Designing a minibinder against an ECF sigma factor

The target is an RNA polymerase sigma-70 factor of the ECF subfamily, from Alteromonadales.

Target sequence: MQDTLAKVTQGAFKLALQILGQTADAQDVLQDSVSIAIVHKSAPKSSSVDFKPWFYRVVRNKSIDKLREQKRHQSDEFDDHVDHELDSKLALDPEQAAETTQLNLKIKAALAVLPQQQRELVLLKDYHQMSYLEIAEVLDIPKGTVMSGLHRARLALKTLLTETVGD

Starting binder: MTEEELEEIFDFLDEVLELLAEAGDPNEEKVLKEIEKIFAGKNNKEIEEGFEEFMEELTELYEKYKEKFESQ

A model of the two together, with the target as the first chain:
């Protein structure tokens, strides 16, 4: 079960990085979230099936709070989320650069132009492989909104990718 | 309704929506609106009742397009 906690925390770190675009910020969020998971009495046990969506929700919420904190400090000059997020995503996969680099770059660019919630829906479902019910828990939105939002997000993504490829 | 049954319903809805979108069928938007309406219900009983009324239409749309796209 220790492997389950490590795997969940690695996935949740990737989510924080996808939201914040900065490794240092994502590490701070992860540290705070792990502290809550260890000390908070209402936290599900790390071996529980409930732990993953609960922990992702903690991480996601702290990531959003950090974005809002940055805006309150008039960080327009420091807050370059689109650029930082794109750079971070483009730098994340050097392992298979030769054959899939062009498609991966197009997918990452298309994800970056989606509205925040649409991007989160696609990432949670297709990257993090969460169930619809888990996604509703993570994002704190109605189940129907998960379905309709994901459908619209995938259509928007398909349109962006088709537009650039010409298919 | 169990969580497993809900996930099966979600998988079915996703497939129907994909078929409608690929076909350009105007029912795509109707189905999306109805999904949001049904899941705006506050408990599983209301959600289940809403789908019982809608499931026949969803099945008809699915069968209309499933054979057209299964070979692709």

Nothing here has been measured: all structures and effects on binding are computed predictions.

The first mutant changes the binder's Glu7 to Val, Asp14 to Phe and Phe39 to Gln. Predicted recognition of the target is far poorer than with the parent sequence, meaning the best design so far. In helix 1, Glu7 hydrogen-bonds to the target's Ser131 and the backbone of Tyr132 and Leu133, while Asp14 pairs with target Arg154. Phe39, in helix 2, rests on target Lys143 and Gly144. The mutant cannot be placed reliably, and no single substitution can be blamed.

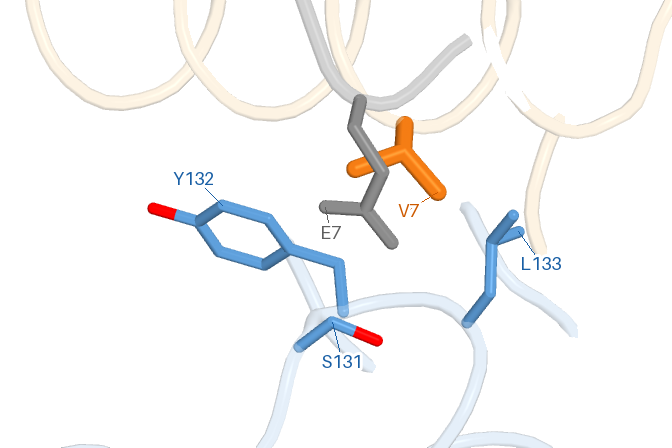
Glu7 to Val, overlaid on the parent pose near target Ser131, Tyr132 and Leu133, with the old side chain gray, the new one orange and target residues blue. Dashes in these pictures mark polar contacts in a single prediction; the text goes by what most predictions agree on, which may be fewer bonds.

The Glu28 to Lys mutant is predicted to be a much worse binder than the parent sequence. Glu28, in helix 2, hydrogen-bonds to target His151. Lysine reverses the charge and cannot accept a hydrogen bond, probably a poor match for a target helix rich in basic residues.

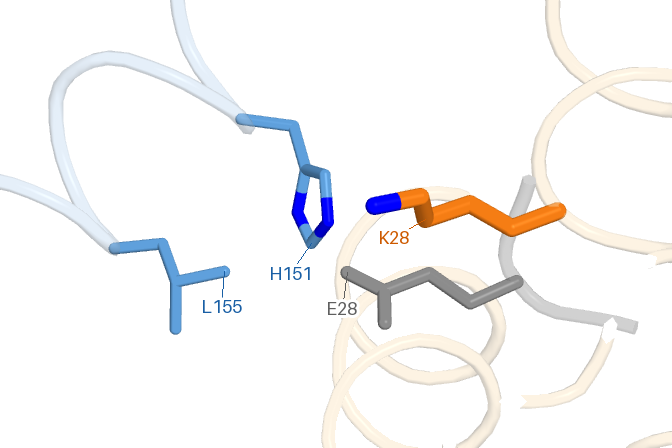
Glu28 to Lys, with target His151 and Leu155.

Changing Ala21 to Pro sharply lowers the binder's predicted affinity. The alanine sits in helix 1 against target Leu155. Proline lacks the backbone hydrogen that a helix relies on, so it may distort this stretch of the binding face.

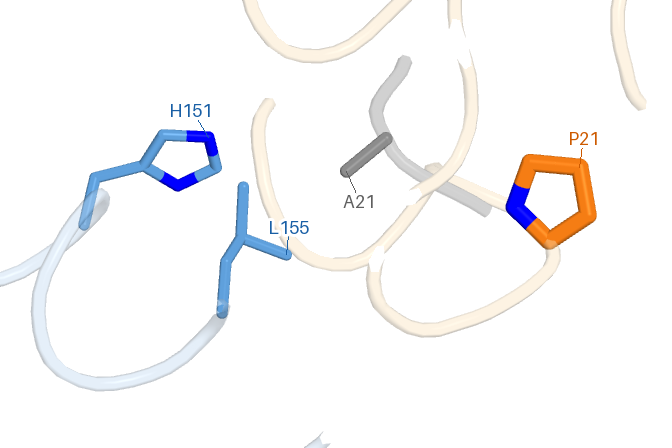
Ala21 to Pro, overlaid on the parent pose, with target His151 and Leu155.

In the Leu17 to Ser mutant, modelled recognition is far poorer than in the parent sequence. Leu17 reaches from helix 1 to lie against target His151, and a short, polar serine presumably cannot cover that ring.

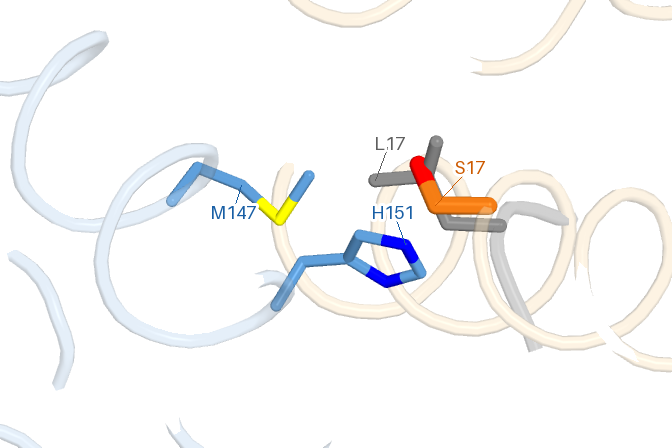
Leu17 to Ser, with target Met147 and His151.

Phe10 to Thr gives a much worse predicted binder, with no dependable docking position. The phenylalanine in helix 1 touches target Tyr132, Leu133, Lys143 and Met147. Lost packing may matter in this sequence, as may threonine's branching next to the backbone, which suits helices poorly.

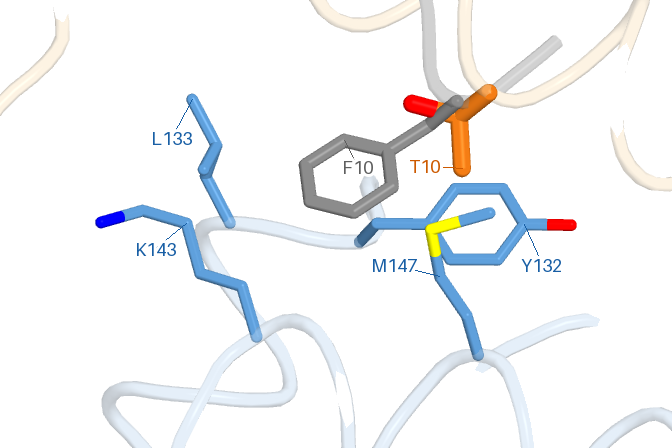
Phe10 to Thr, with target Tyr132, Leu133, Lys143 and Met147.

Changing Glu18 to Tyr leaves predicted affinity about where it was, and the parent sequence stays. Either side chain only grazes target His151 from helix 1, so the ring seems to have little to engage.

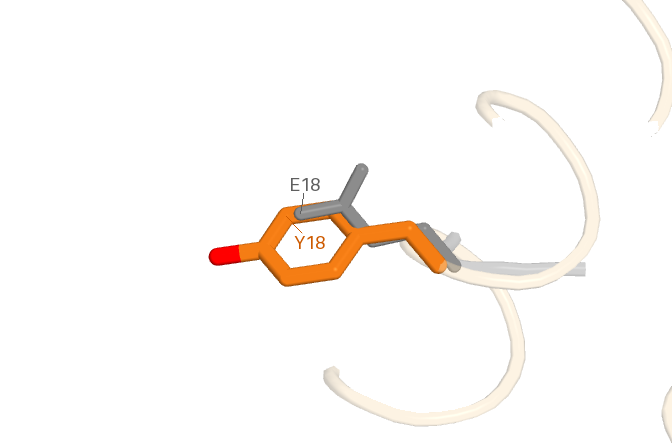
Glu18 to Tyr, with no target residue near enough to draw.

With Leu17 to Met, Glu22 to Asp and Phe39 to Asn together, computed recognition is poorer. In the parent sequence, Leu17 meets target His151, Glu22 brushes target Lys158, and Phe39 covers target Lys143 and Gly144. Trading that ring for a small amide could cost packing, but the mutant's placement is too uncertain to tell.

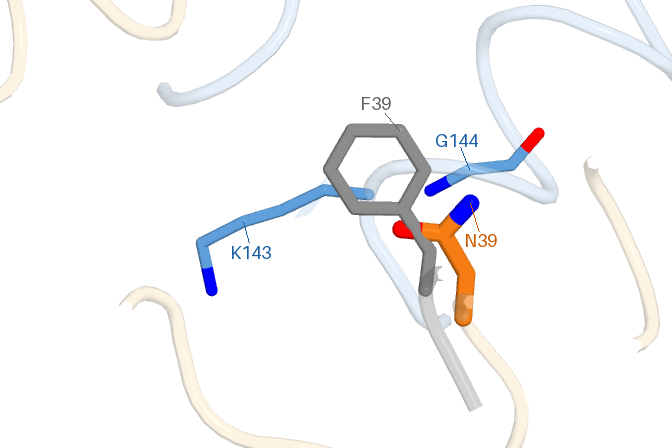
Phe39 to Asn, with target Lys143 and Gly144.

The Glu3 to Leu mutant is expected to bind less well than the parent sequence. Glu3, early in helix 1, leans on target Leu133. Leucine looks like a natural partner there, yet no clear binding mode emerges, and the contacts do not explain why.

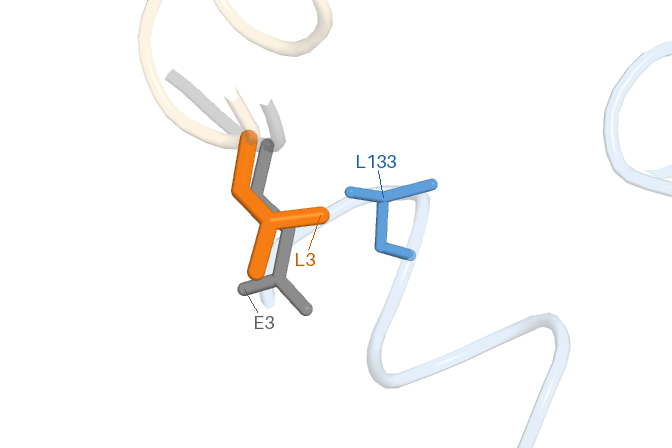
Glu3 to Leu, with target Leu133.

Introducing Phe10 to Tyr, Ala21 to Glu and Glu22 to Asp greatly lowers predicted affinity. Tyrosine brings a hydroxyl to the largely nonpolar patch around target Met147, glutamate puts a charge beside target Leu155, and aspartate shortens the reach toward target Lys158. Any of these could contribute.

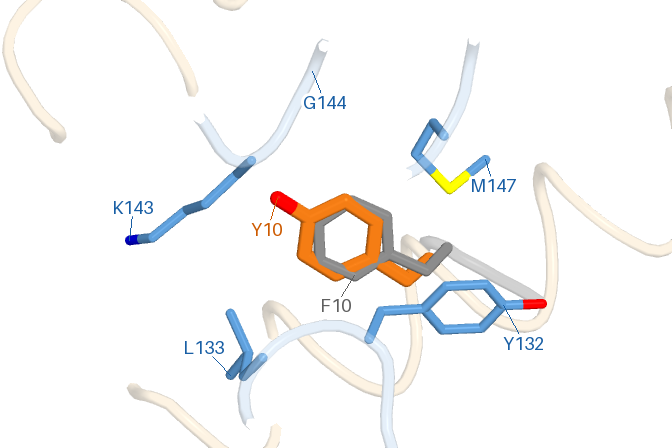
Phe10 to Tyr, with target Tyr132, Leu133, Lys143, Gly144 and Met147.

In the Ile38 to His mutant, predicted recognition is greatly improved, and this becomes the parent sequence. Neither residue at this helix 2 position makes lasting contact with the target, but new interactions appear nearby. The backbone of Phe39 hydrogen-bonds to that of target Gly144, the backbone of Gly41 bonds to target Lys143, and Lys42 forms a salt bridge with target Asp140. Histidine probably acts indirectly, letting the end of the helix and the following loop settle against the target.

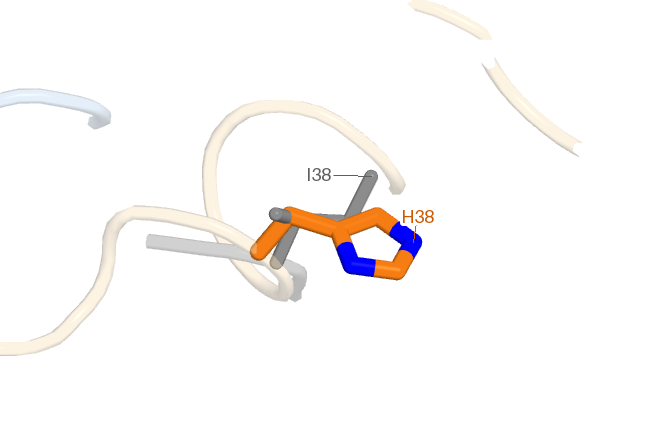
Ile38 to His, with no target residue near enough to draw.

The mutant combining Phe10 to Val, Leu17 to His and Phe39 to Glu is predicted to be a far worse binder. It replaces nonpolar side chains that rest on target Met147, His151 and Lys143, respectively. Glutamate might seem a good partner for that lysine, but no convincing complex forms, perhaps because too much packing goes at once.

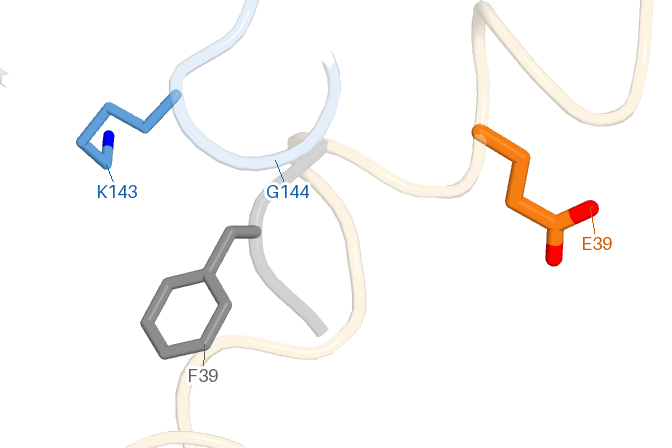
Phe39 to Glu, overlaid on the parent pose, with target Lys143 and Gly144.

Changing Asp14 to Met raises predicted affinity, and the substitution is kept. Aspartate forms a salt bridge with target Arg154, whereas methionine nestles among target Tyr132, Met147, Leu150 and His151. Along helix 1, Asp11 gains a hydrogen bond to target Tyr132, and Phe10 and Leu13 pick up target Leu133 and Met147, respectively. Filling this mostly hydrophobic site with a flexible chain appears to be worth more than the charge pair.

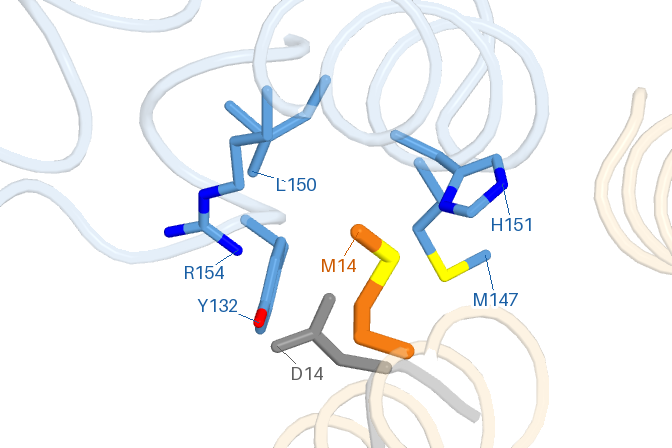
Asp14 to Met, with target Tyr132, Met147, Leu150, His151 and Arg154.

In the Phe10 to Met mutant, modelled recognition about equals that of the parent sequence, which is retained. Methionine still touches target Tyr132, Leu133 and Met147, though not Lys143. Elsewhere, Asp11 gains packing against target Tyr132 and Ile35 loses touch with target Gly144. An aromatic ring seems dispensable at position 10.

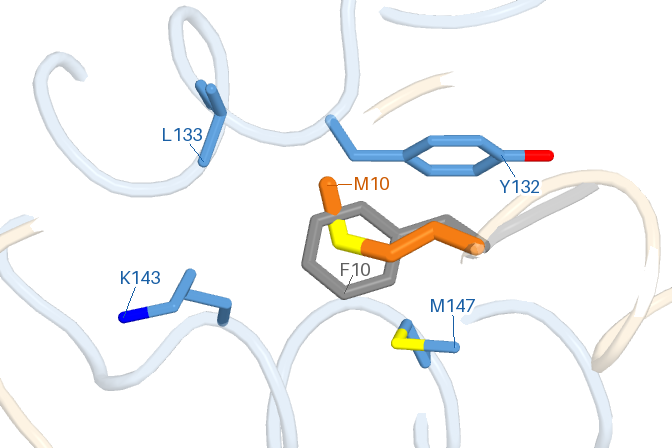
Phe10 to Met, with target Tyr132, Leu133, Lys143 and Met147.

Combining Met14 to Tyr, Leu17 to Asn and Ile35 to Met gives a much worse predicted binder. The original residues together cover the target helix from Gly144 to His151. A rigid tyrosine may not fit where methionine does, and asparagine may cover target His151 poorly, but there is no trustworthy structure to check.

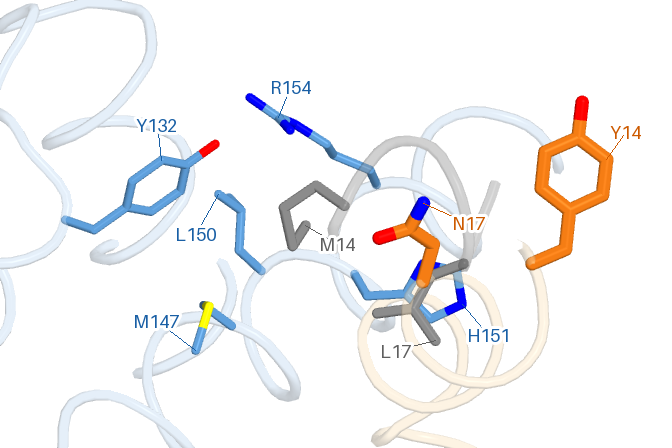
Met14 to Tyr and Leu17 to Asn, overlaid on the parent pose, with target Tyr132, Met147, Leu150, His151 and Arg154.

Introducing Met14 to Lys, Glu28 to Trp and Ala40 to Lys steeply lowers computed affinity. Lys14 would put a positive charge in the hydrophobic site near target Arg154, and Trp28 removes the carboxylate that bonds to target His151. Both are plausible causes, though loop residue 40, which only skims target Pro142, cannot be excluded.

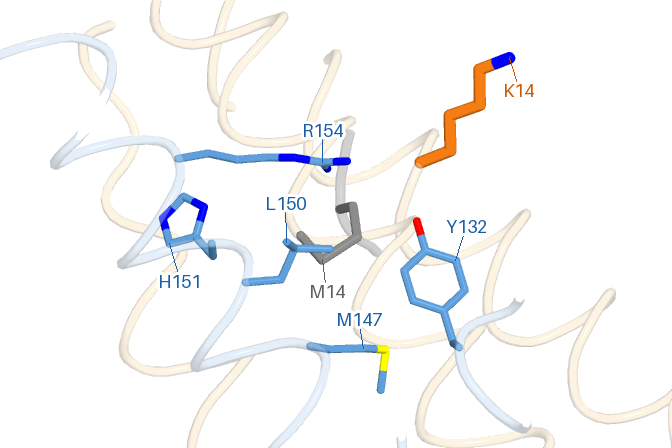
Met14 to Lys, overlaid on the parent pose, with target Tyr132, Met147, Leu150, His151 and Arg154.

With Phe10 to Met, Leu13 to Ile and Ile35 to Val, predicted recognition improves, and all three enter the parent sequence. Each keeps its target partners: Tyr132, Leu133, Lys143 and Met147 for Met10, Met147 for Ile13, and Gly144 and Met147 for Val35. Asp11 adds packing against target Tyr132, and Glu22 gains a salt bridge with target Lys158. The reshaped face may seat more snugly. Met10 alone makes little difference, so the gain probably involves the other substitutions or the combination.

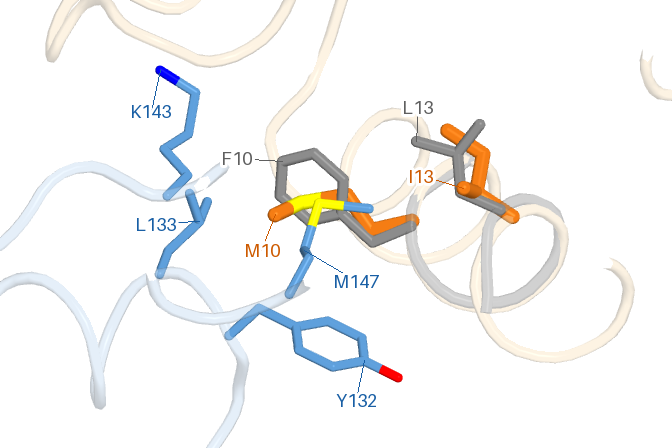
Phe10 to Met and Leu13 to Ile, with target Tyr132, Leu133, Lys143 and Met147.

The mutant carrying Leu6 to Gln, Val35 to His and Glu36 to Leu is expected to be a far worse binder. Leu6 lies against target Leu133 and Lys143, and Val35 against target Gly144 and Met147, and both become polar. Leucine, meanwhile, cannot reproduce Glu36's hydrogen bond to target Ser148 or its salt bridge with target Arg152. Each looks mismatched, but their effects cannot be separated.

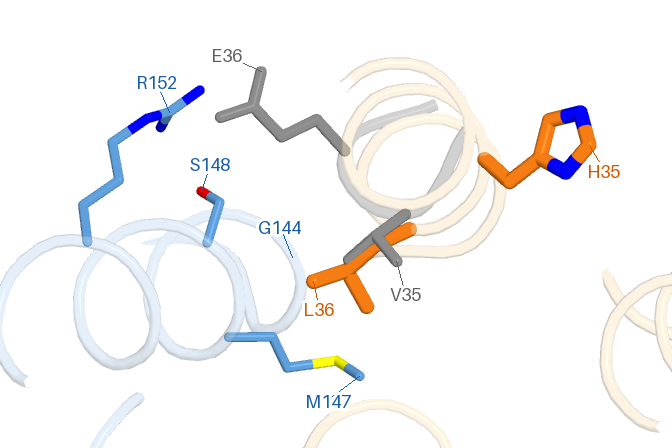
Glu36 to Leu and Val35 to His, overlaid on the parent pose, with target Gly144, Met147, Ser148 and Arg152.

Changing Met10 to Ser roughly preserves predicted affinity and is not carried forward. Serine still touches target Tyr132 and Met147 and adds a hydrogen bond to target Lys143. That bond may offset the losses: positions 3, 6 and 10 let go of target Leu133, and Glu7 no longer bonds to target Ser131. Bulk is thus not essential here, and the earlier threonine result may reflect its branching or the different surrounding sequence.

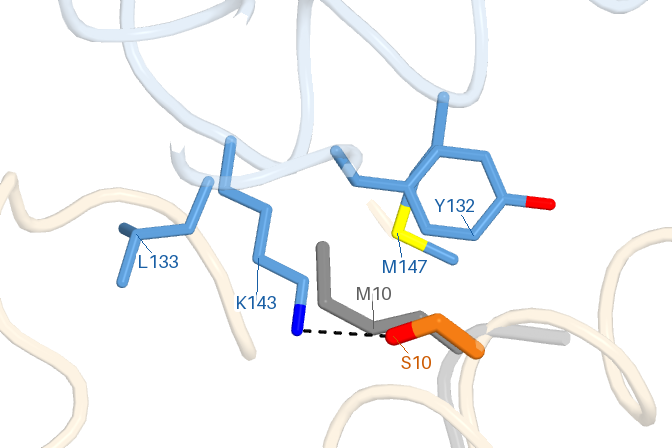
Met10 to Ser, with target Tyr132, Leu133, Lys143 and Met147.

In the Ala40 to Pro mutant, predicted recognition is far poorer than in the parent sequence. Alanine only just reaches target Pro142, and proline has no persistent contact, yet the binder shifts. Asp11 loses its packing against target Tyr132, and the salt bridges from Glu22 and Glu36 to target Lys158 and Arg152 break. Proline probably forces the loop into a shape that changes how both helices sit.

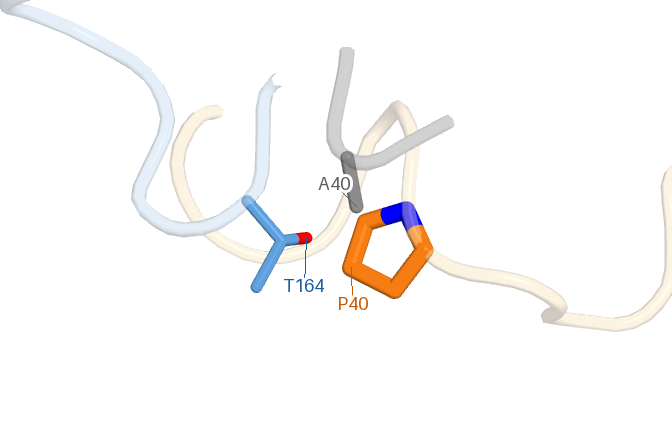
Ala40 to Pro, with the parent binder overlaid on the mutant's pose and target Thr164 drawn.

The best design overall carries Phe10 to Met, Leu13 to Ile, Asp14 to Met, Ile35 to Val and Ile38 to His. Its interface is modelled with confidence, and it is predicted to bind far better than the starting binder.

Final binder: MTEEELEEIMDFIMEVLELLAEAGDPNEEKVLKEVEKHFAGKNNKEIEEGFEEFMEELTELYEKYKEKFESQ

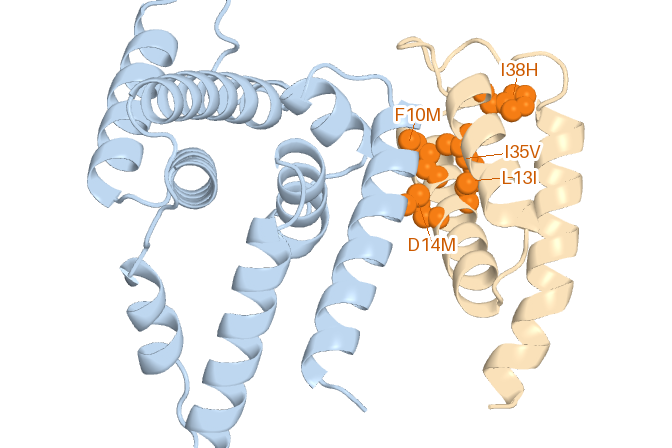
The final complex, with the target pale blue, the binder pale orange and side chains that differ from the start as orange spheres.

For this target, the predictions favor a nonpolar face over its Tyr132, Leu133, Met147, Leu150 and His151. On the binder, that means a flexible methionine at 14, leucine at 17 and aliphatic residues such as Ile13 and Val35, with Phe39 alongside. Position 10 accepts phenylalanine, methionine or, in the final background, serine. Histidine is favored at 38, apparently because it helps the adjoining loop reach target Asp140 and Lys143.

Around that face, the predictions favor keeping acidic side chains: Glu7 for target Ser131 and the neighboring backbone, Glu28 for target His151, Glu36 for target Ser148 and Arg152, and Glu22 for target Lys158. Of these, only Glu28 is tested alone. They disfavor proline at 21 or 40, lysine at 28, serine at 17, leucine at 3 and, at least in the starting sequence, threonine at 10, as well as making several packing residues polar at once.